# Nanobody changes against Mycoplasma endoribonuclease YbeY

The target was endoribonuclease YbeY from Mycoplasma: MHLSILNPLSYPLPPTLYDRLEVIYAHLKERFLIPDCEVELAIVHEEEIRRLNATYRNQDKVTDVLSFPVKTESHESFLGAIYFCYSEVINRNEDFLSGFCYLFIHSFLHLLGYEHSEEMFSLQDEIFSKFF

Starting nanobody, numbered sequentially rather than by an antibody scheme: QVQLQESGGGLVQAGGSLRLSCAASRSTLLIVVMNWYRQPPGMQRELVATIESILLITYADSVKGRFTISRDRARNTVYLQMNSLKPEDTGVYYCNAKAQKRRTNENFNYWGQGTQVTVSS

Structure prediction before any mutation:
């Protein structure tokens, strides 16, 4: 299943981003033995991510990325949704492509149940280094 | 090119329910937003509900708590569950999709032909 990358506000994205995310996504599925998983990725405005953060995390503030693990009773292998705030990714990273991909790996590990730890950060850096 | 086909409209008594469906044709385009609009008799078309993602759903104030939008990506279909219907919900309901090419920012808007919903007192 391809990665669903939703860009409803038509933010300018490097064309190579889609190919890089798909290669990273394929690697993650193979590494964690989840070939049938589905993830929804959306690129959103500051107000939308602020609303998500306030609604689901009780934090009325903007951030660069939010991950929401979802468990369903359906037969779908849906892991959850990842929301990127376009302006925050640009503001917090010197290179948009590598910054976005780094945050994607981070967010995917959260969807798998990893919490912030030396193990998670080492794993994130290891995977990132394979592509950058 | 995306073709949208609405179904599920009809005549219903006030307090009743209907479920509208909007099936989208297969396409190389990615549908990134699905909307339901309605056009009451003699009035302009108005937005009823939007789904951008699983957690980014919005409703017009007049339908909050009564209508639910949902999406089945496998069937490429969006639904509008309409409960506790009122006569003022009467109108033609239109499905609208914003679609994009995967590797560009080109956006395209598509509309269905509409389905009539009539709520009697």

All structures and outcomes here are computed predictions, and none has been checked by experiment.

## Round 1: R103->G

With R103->G in CDR3, the nanobody was predicted to bind more tightly than the starting design. The arginine had formed a salt bridge with target D19, whereas glycine only grazed target Y18. Elsewhere, framework R71 gained a salt bridge to target E40. Glycine's flexibility may have helped the loop settle, outweighing the lost charge pair. This design became the parent.

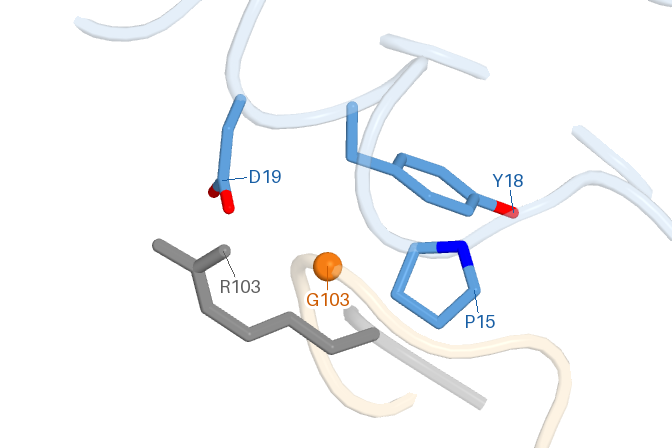
R103->G near target P15, Y18 and D19, with the old side chain gray, the new one orange and target residues blue. Dashes in these pictures mark polar contacts in a single prediction; the discussion ignores those that don't recur across predictions.

## Round 2: T104->F and N107->Y

The CDR3 pair T104->F and N107->Y was expected to give a much weaker binder. The backbone of T104 had hydrogen-bonded to target Y18, and N107 had bonded to target S10. F104 found no lasting contact, while Y107 merely brushed target N7. Either bulky ring could have been responsible, and both were dropped.

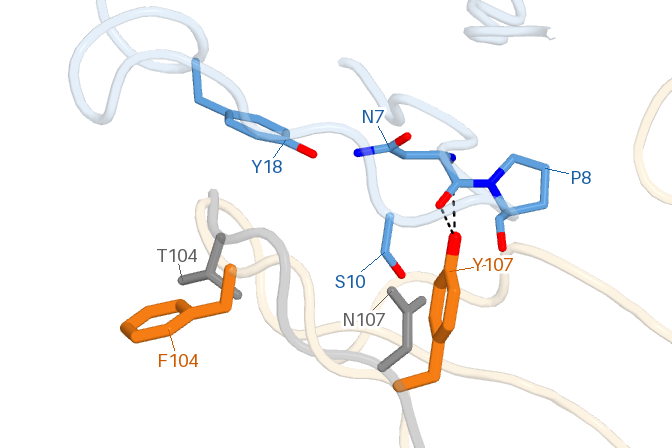
T104->F and N107->Y with target N7, P8, S10 and Y18.

## Round 3: N105->F

N105->F, also in CDR3, was predicted to bind far more weakly than the parent. Asparagine had hydrogen-bonded to target N7, Y18 and the backbone of L13. Phenylalanine packed against target I5, L13 and Y18, but could make none of those bonds. Hydrophobic contact was apparently a poor substitute for the amide, so N105 stayed.

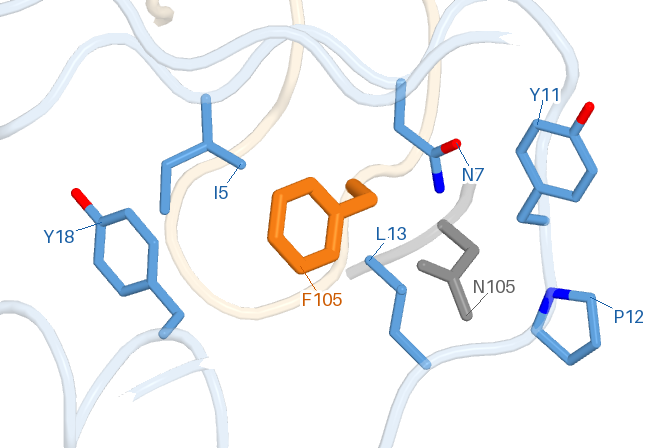
N105->F among target I5, N7, Y11, P12, L13 and Y18.

## Round 4: E52->V

Making E52->V in CDR2 gave what was expected to be a stronger binder. The glutamate had sat close to target E48, putting two negative charges together. Valine removed that pairing and rested against target P8. Relief of repulsion and nonpolar packing probably both helped, and V52 was carried into the new parent.

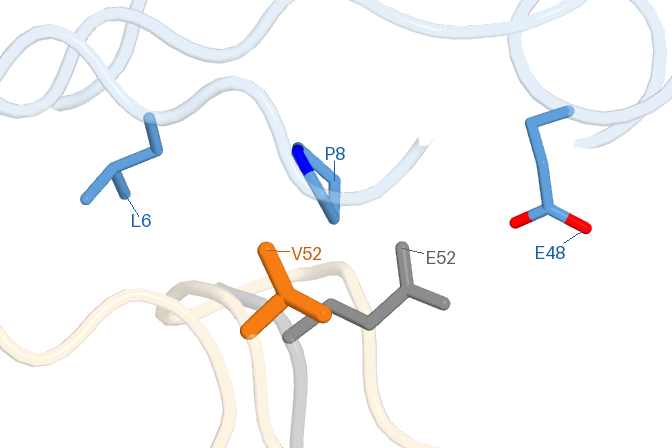
E52->V beside target L6, P8 and E48.

## Round 5: K101->R

Predicted binding was essentially unchanged by K101->R. Neither side chain held a steady target contact from this CDR3 position, so exchanging one positive residue for another had little to act on. The parent kept K101.

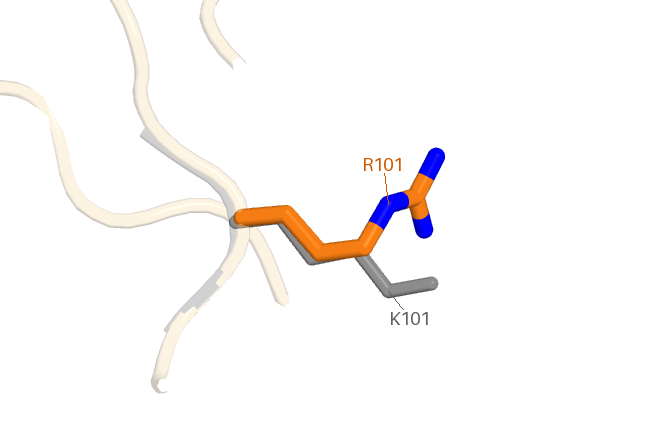
K101->R, with no target residue close enough to draw.

## Round 6: V33->I and R102->Y

Together, V33->I in CDR1 and R102->Y in CDR3 were predicted to make the nanobody bind more tightly. Isoleucine packed against target P8, as valine had. In the parent, R102 had only skimmed target H2 and L3, but tyrosine lay against helix residues Y18 and E22 and hydrogen-bonded to E22. Binder N105 also gained bonds to the target backbone at S10 and Y11.

Tyrosine's new contacts made it the likelier contributor, although neither change was tried alone. Both went into the parent.

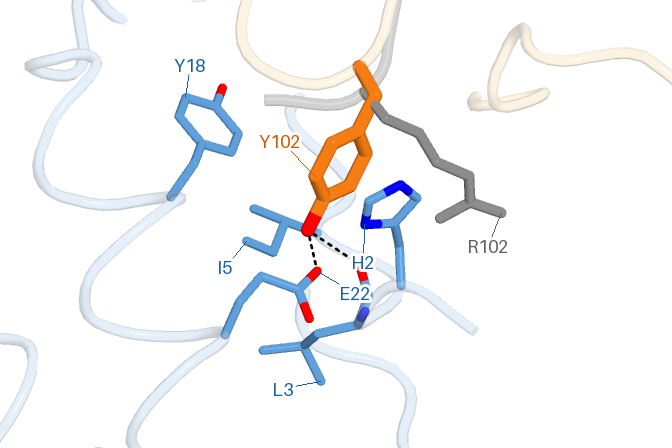
R102->Y with target H2, L3, I5, Y18 and E22.

## Round 7: L55->E

A much weaker binder was expected from L55->E in CDR2. Leucine had nestled among target L52, Y56, F68 and Y83, with backbone hydrogen bonds to R51 and Y83. Glutamate kept those bonds and added one to target Y56, but lost the L52 contact. Binder I54 also lost its backbone bond to target E40. Placing a charge in this largely hydrophobic pocket probably cost more than the new bond repaid. L55 stayed.

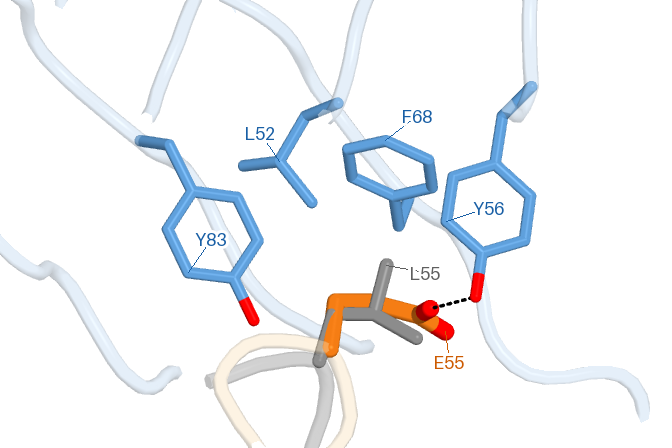
L55->E among target L52, Y56, F68 and Y83.

## Round 8: G103->E

The G103->E variant was predicted to bind more weakly and was set aside. Glycine's light touch on target Y18 disappeared, and glutamate found no stable partner. Nearby, binder N105 lost its hydrogen bonds to target N7 and the S10 backbone. Since arginine had also fared worse than glycine here, the loop may have preferred having no side chain at 103.

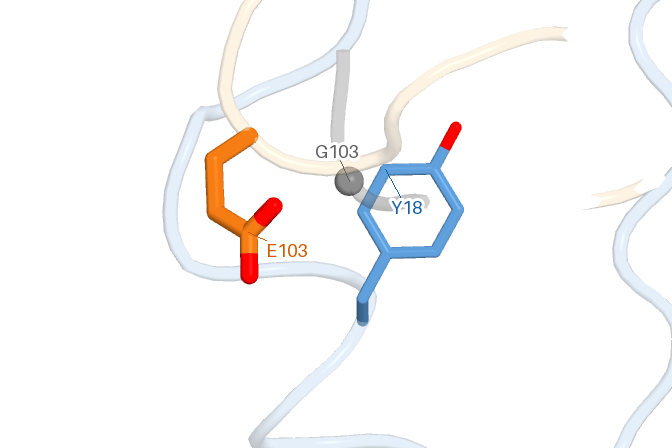
G103->E next to target Y18.

## Round 9: V32->L and I33->N

Combining V32->L and I33->N in CDR1 produced a design expected to be a weaker binder. Both original residues had packed against target P8. L32 retained only its contact with target L6, and N33 made no consistent contact. In CDR3, Q100 and N105 lost hydrogen bonds to target N7. Losing nonpolar cover over P8 plausibly hurt, though the two changes could not be separated. Neither was kept.

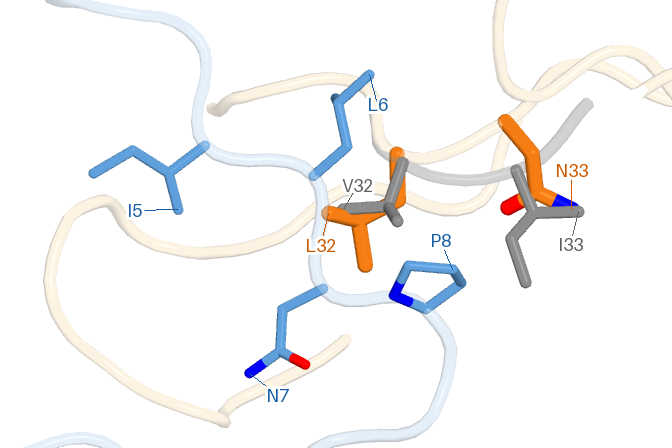
V32->L and I33->N near target I5, L6, N7 and P8.

## Round 10: V52->D and L55->T

With V52->D and L55->T in CDR2, the nanobody was predicted to bind much more weakly. V52 had covered target L6 and P8, and L55 had occupied the aromatic pocket. The variant could not be placed reliably on the target, so its contacts were unknown. Aspartate may have revived the repulsion with target E48, and threonine may have been too small and polar for the pocket. The parent stood.

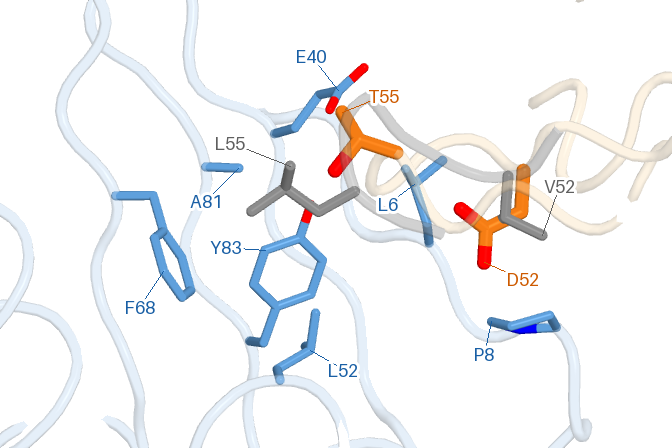
V52->D and L55->T laid onto the parent's pose, with target L6, P8, E40, L52, F68, A81 and Y83.

## Round 11: I54->Y and G103->Y

I54->Y in CDR2, paired with G103->Y in CDR3, was expected to yield a weaker binder. Y54 preserved isoleucine's backbone bond to target E40, added a hydrogen bond to the F68 backbone, and packed against target V70, F78 and A81. Y103, like glycine, scarcely reached target Y18. These contacts did not explain the decline. Losing glycine might have, but that change was not isolated. Both were discarded.

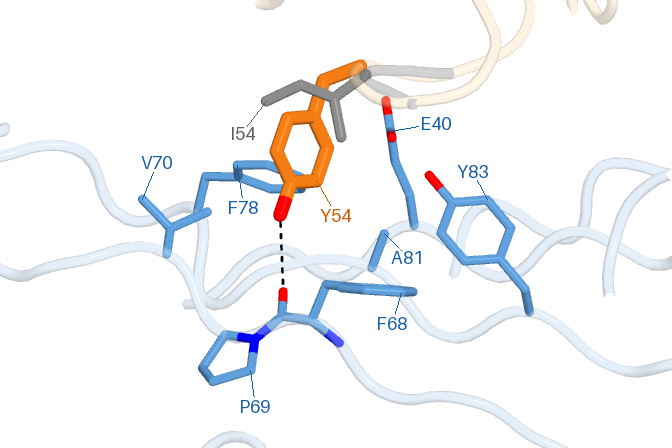
I54->Y with target E40, F68, P69, V70, F78, A81 and Y83.

## Round 12: L30->I

L30->I in CDR1 was predicted to bind about as tightly as the parent. Both isomers packed against target L6, suggesting that the branching mattered little. L30 was retained.

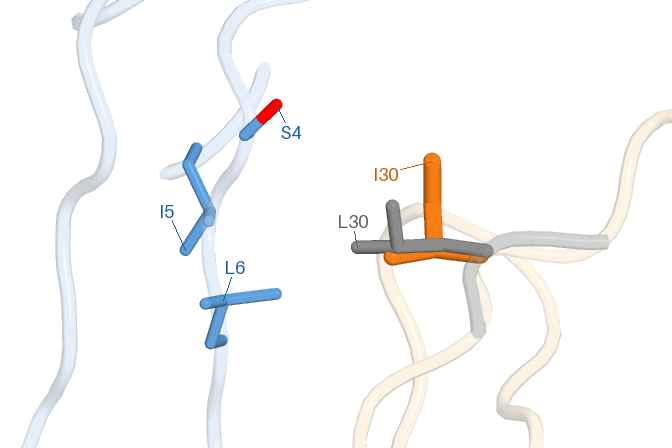
L30->I beside target S4, I5 and L6.

## Round 13: L56->Y

After L56->Y in CDR2, the design was expected to be neither a stronger nor a weaker binder. Leucine had touched target V44, E48 and Y83, and tyrosine kept the first two contacts. The site seemed to tolerate a ring without rewarding it, so binder L56 remained.

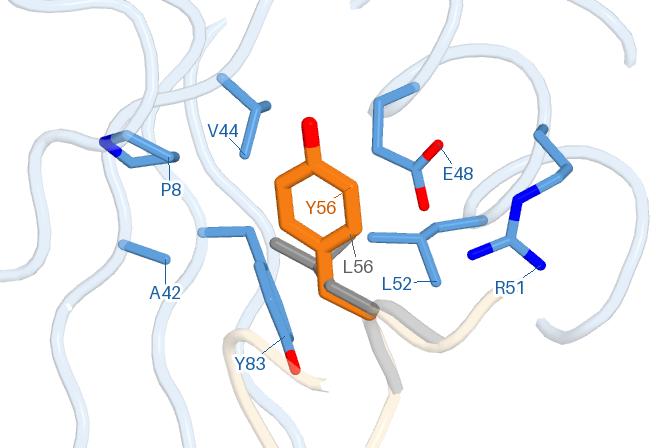
Binder L56->Y among target P8, A42, V44, E48, R51, L52 and Y83.

## Round 14: L55->W

The nanobody carrying L55->W was predicted to bind more weakly. Tryptophan still met target Y56, F68 and Y83 and reached V70 and A81, but gave up leucine's packing on L52 and backbone bond to R51. Binder I54's backbone bond to target E40 also went. The large ring probably nudged CDR2 out of position, suggesting that size mattered as well as hydrophobicity. The parent kept L55.

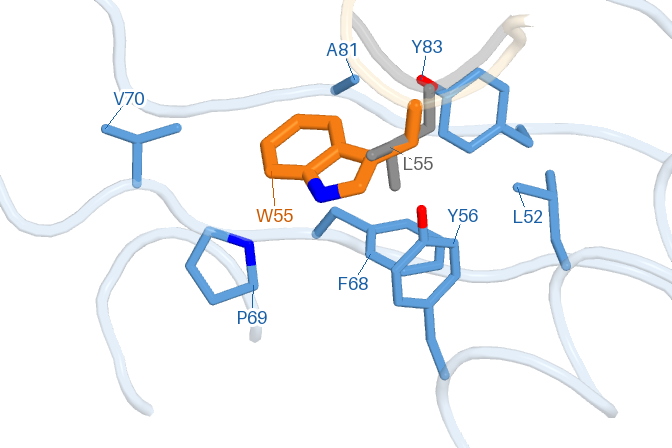
L55->W with target L52, Y56, F68, P69, V70, A81 and Y83.

## Round 15: Y102->W

Y102->W left the expected binding strength about level. Tryptophan lacked tyrosine's hydrogen bond to target E22, but still packed against Y18 and E22 and extended to H2 and I5. The broader contact may have offset the missing bond. Y102 stayed.

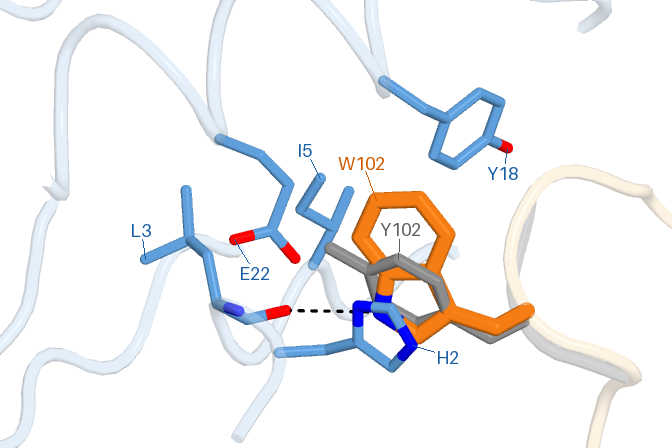
Y102->W against target H2, L3, I5, Y18 and E22.

## Round 16: Y102->D

Y102->D was expected to make a weaker binder and was not adopted. Tyrosine's packing on target Y18 and E22 vanished along with its hydrogen bond, and aspartate made no lasting contact. A short acid offered little packing surface and may have been repelled by E22. Taken with the tryptophan result, this pointed to a preference for an aromatic ring.

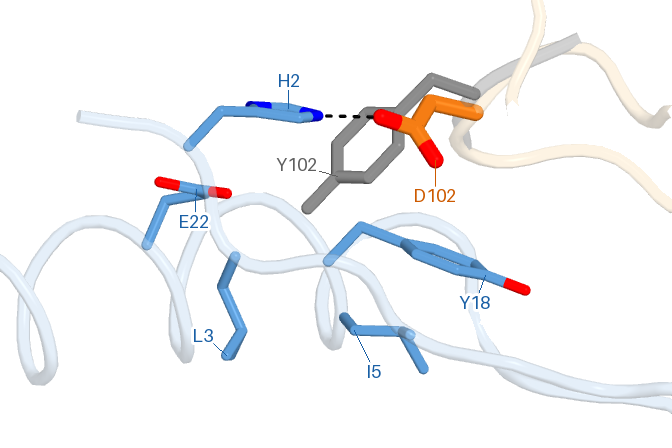
Y102->D near target H2, L3, I5, Y18 and E22.

## The final design

The best design was the parent from round 6, carrying V33->I, E52->V, R102->Y and R103->G. It was predicted to bind far more tightly than the starting nanobody, with a confidently modelled interface.

Final sequence: QVQLQESGGGLVQAGGSLRLSCAASRSTLLIVIMNWYRQPPGMQRELVATIVSILLITYADSVKGRFTISRDRARNTVYLQMNSLKPEDTGVYYCNAKAQKYGTNENFNYWGQGTQVTVSS

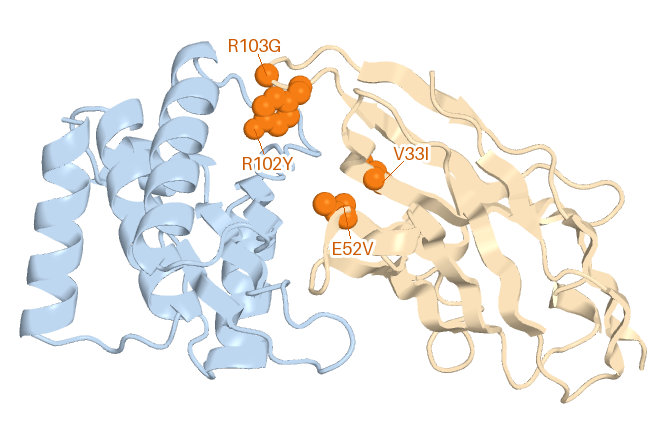
The final complex, with the target pale blue, the binder pale orange and side chains that differ from the start as orange spheres.

## What the predictions favored against YbeY

The predictions favored leucine at binder position 55, fitted among target L52, Y56, F68 and Y83. A charge there was very costly, and tryptophan also fell short. Around it, binder S53 bonded to target Y83, while the I54 backbone and framework R73 engaged target E40.

Target L6 and P8 suited aliphatic side chains, supplied by binder L30, V32, I33 and V52. Acids were best avoided at 52, which lay near target E48.

The target loop from N7 to Y11 called for hydrogen-bonding partners, provided by binder Q100, N105 and N107. The clearest case was N105, where phenylalanine was strongly disfavored. Against target Y18 and E22, the models preferred tyrosine or tryptophan to aspartate at binder 102, with glycine beside it at 103. Binder positions 30, 56 and 101 tolerated the changes tried, but none offered a gain.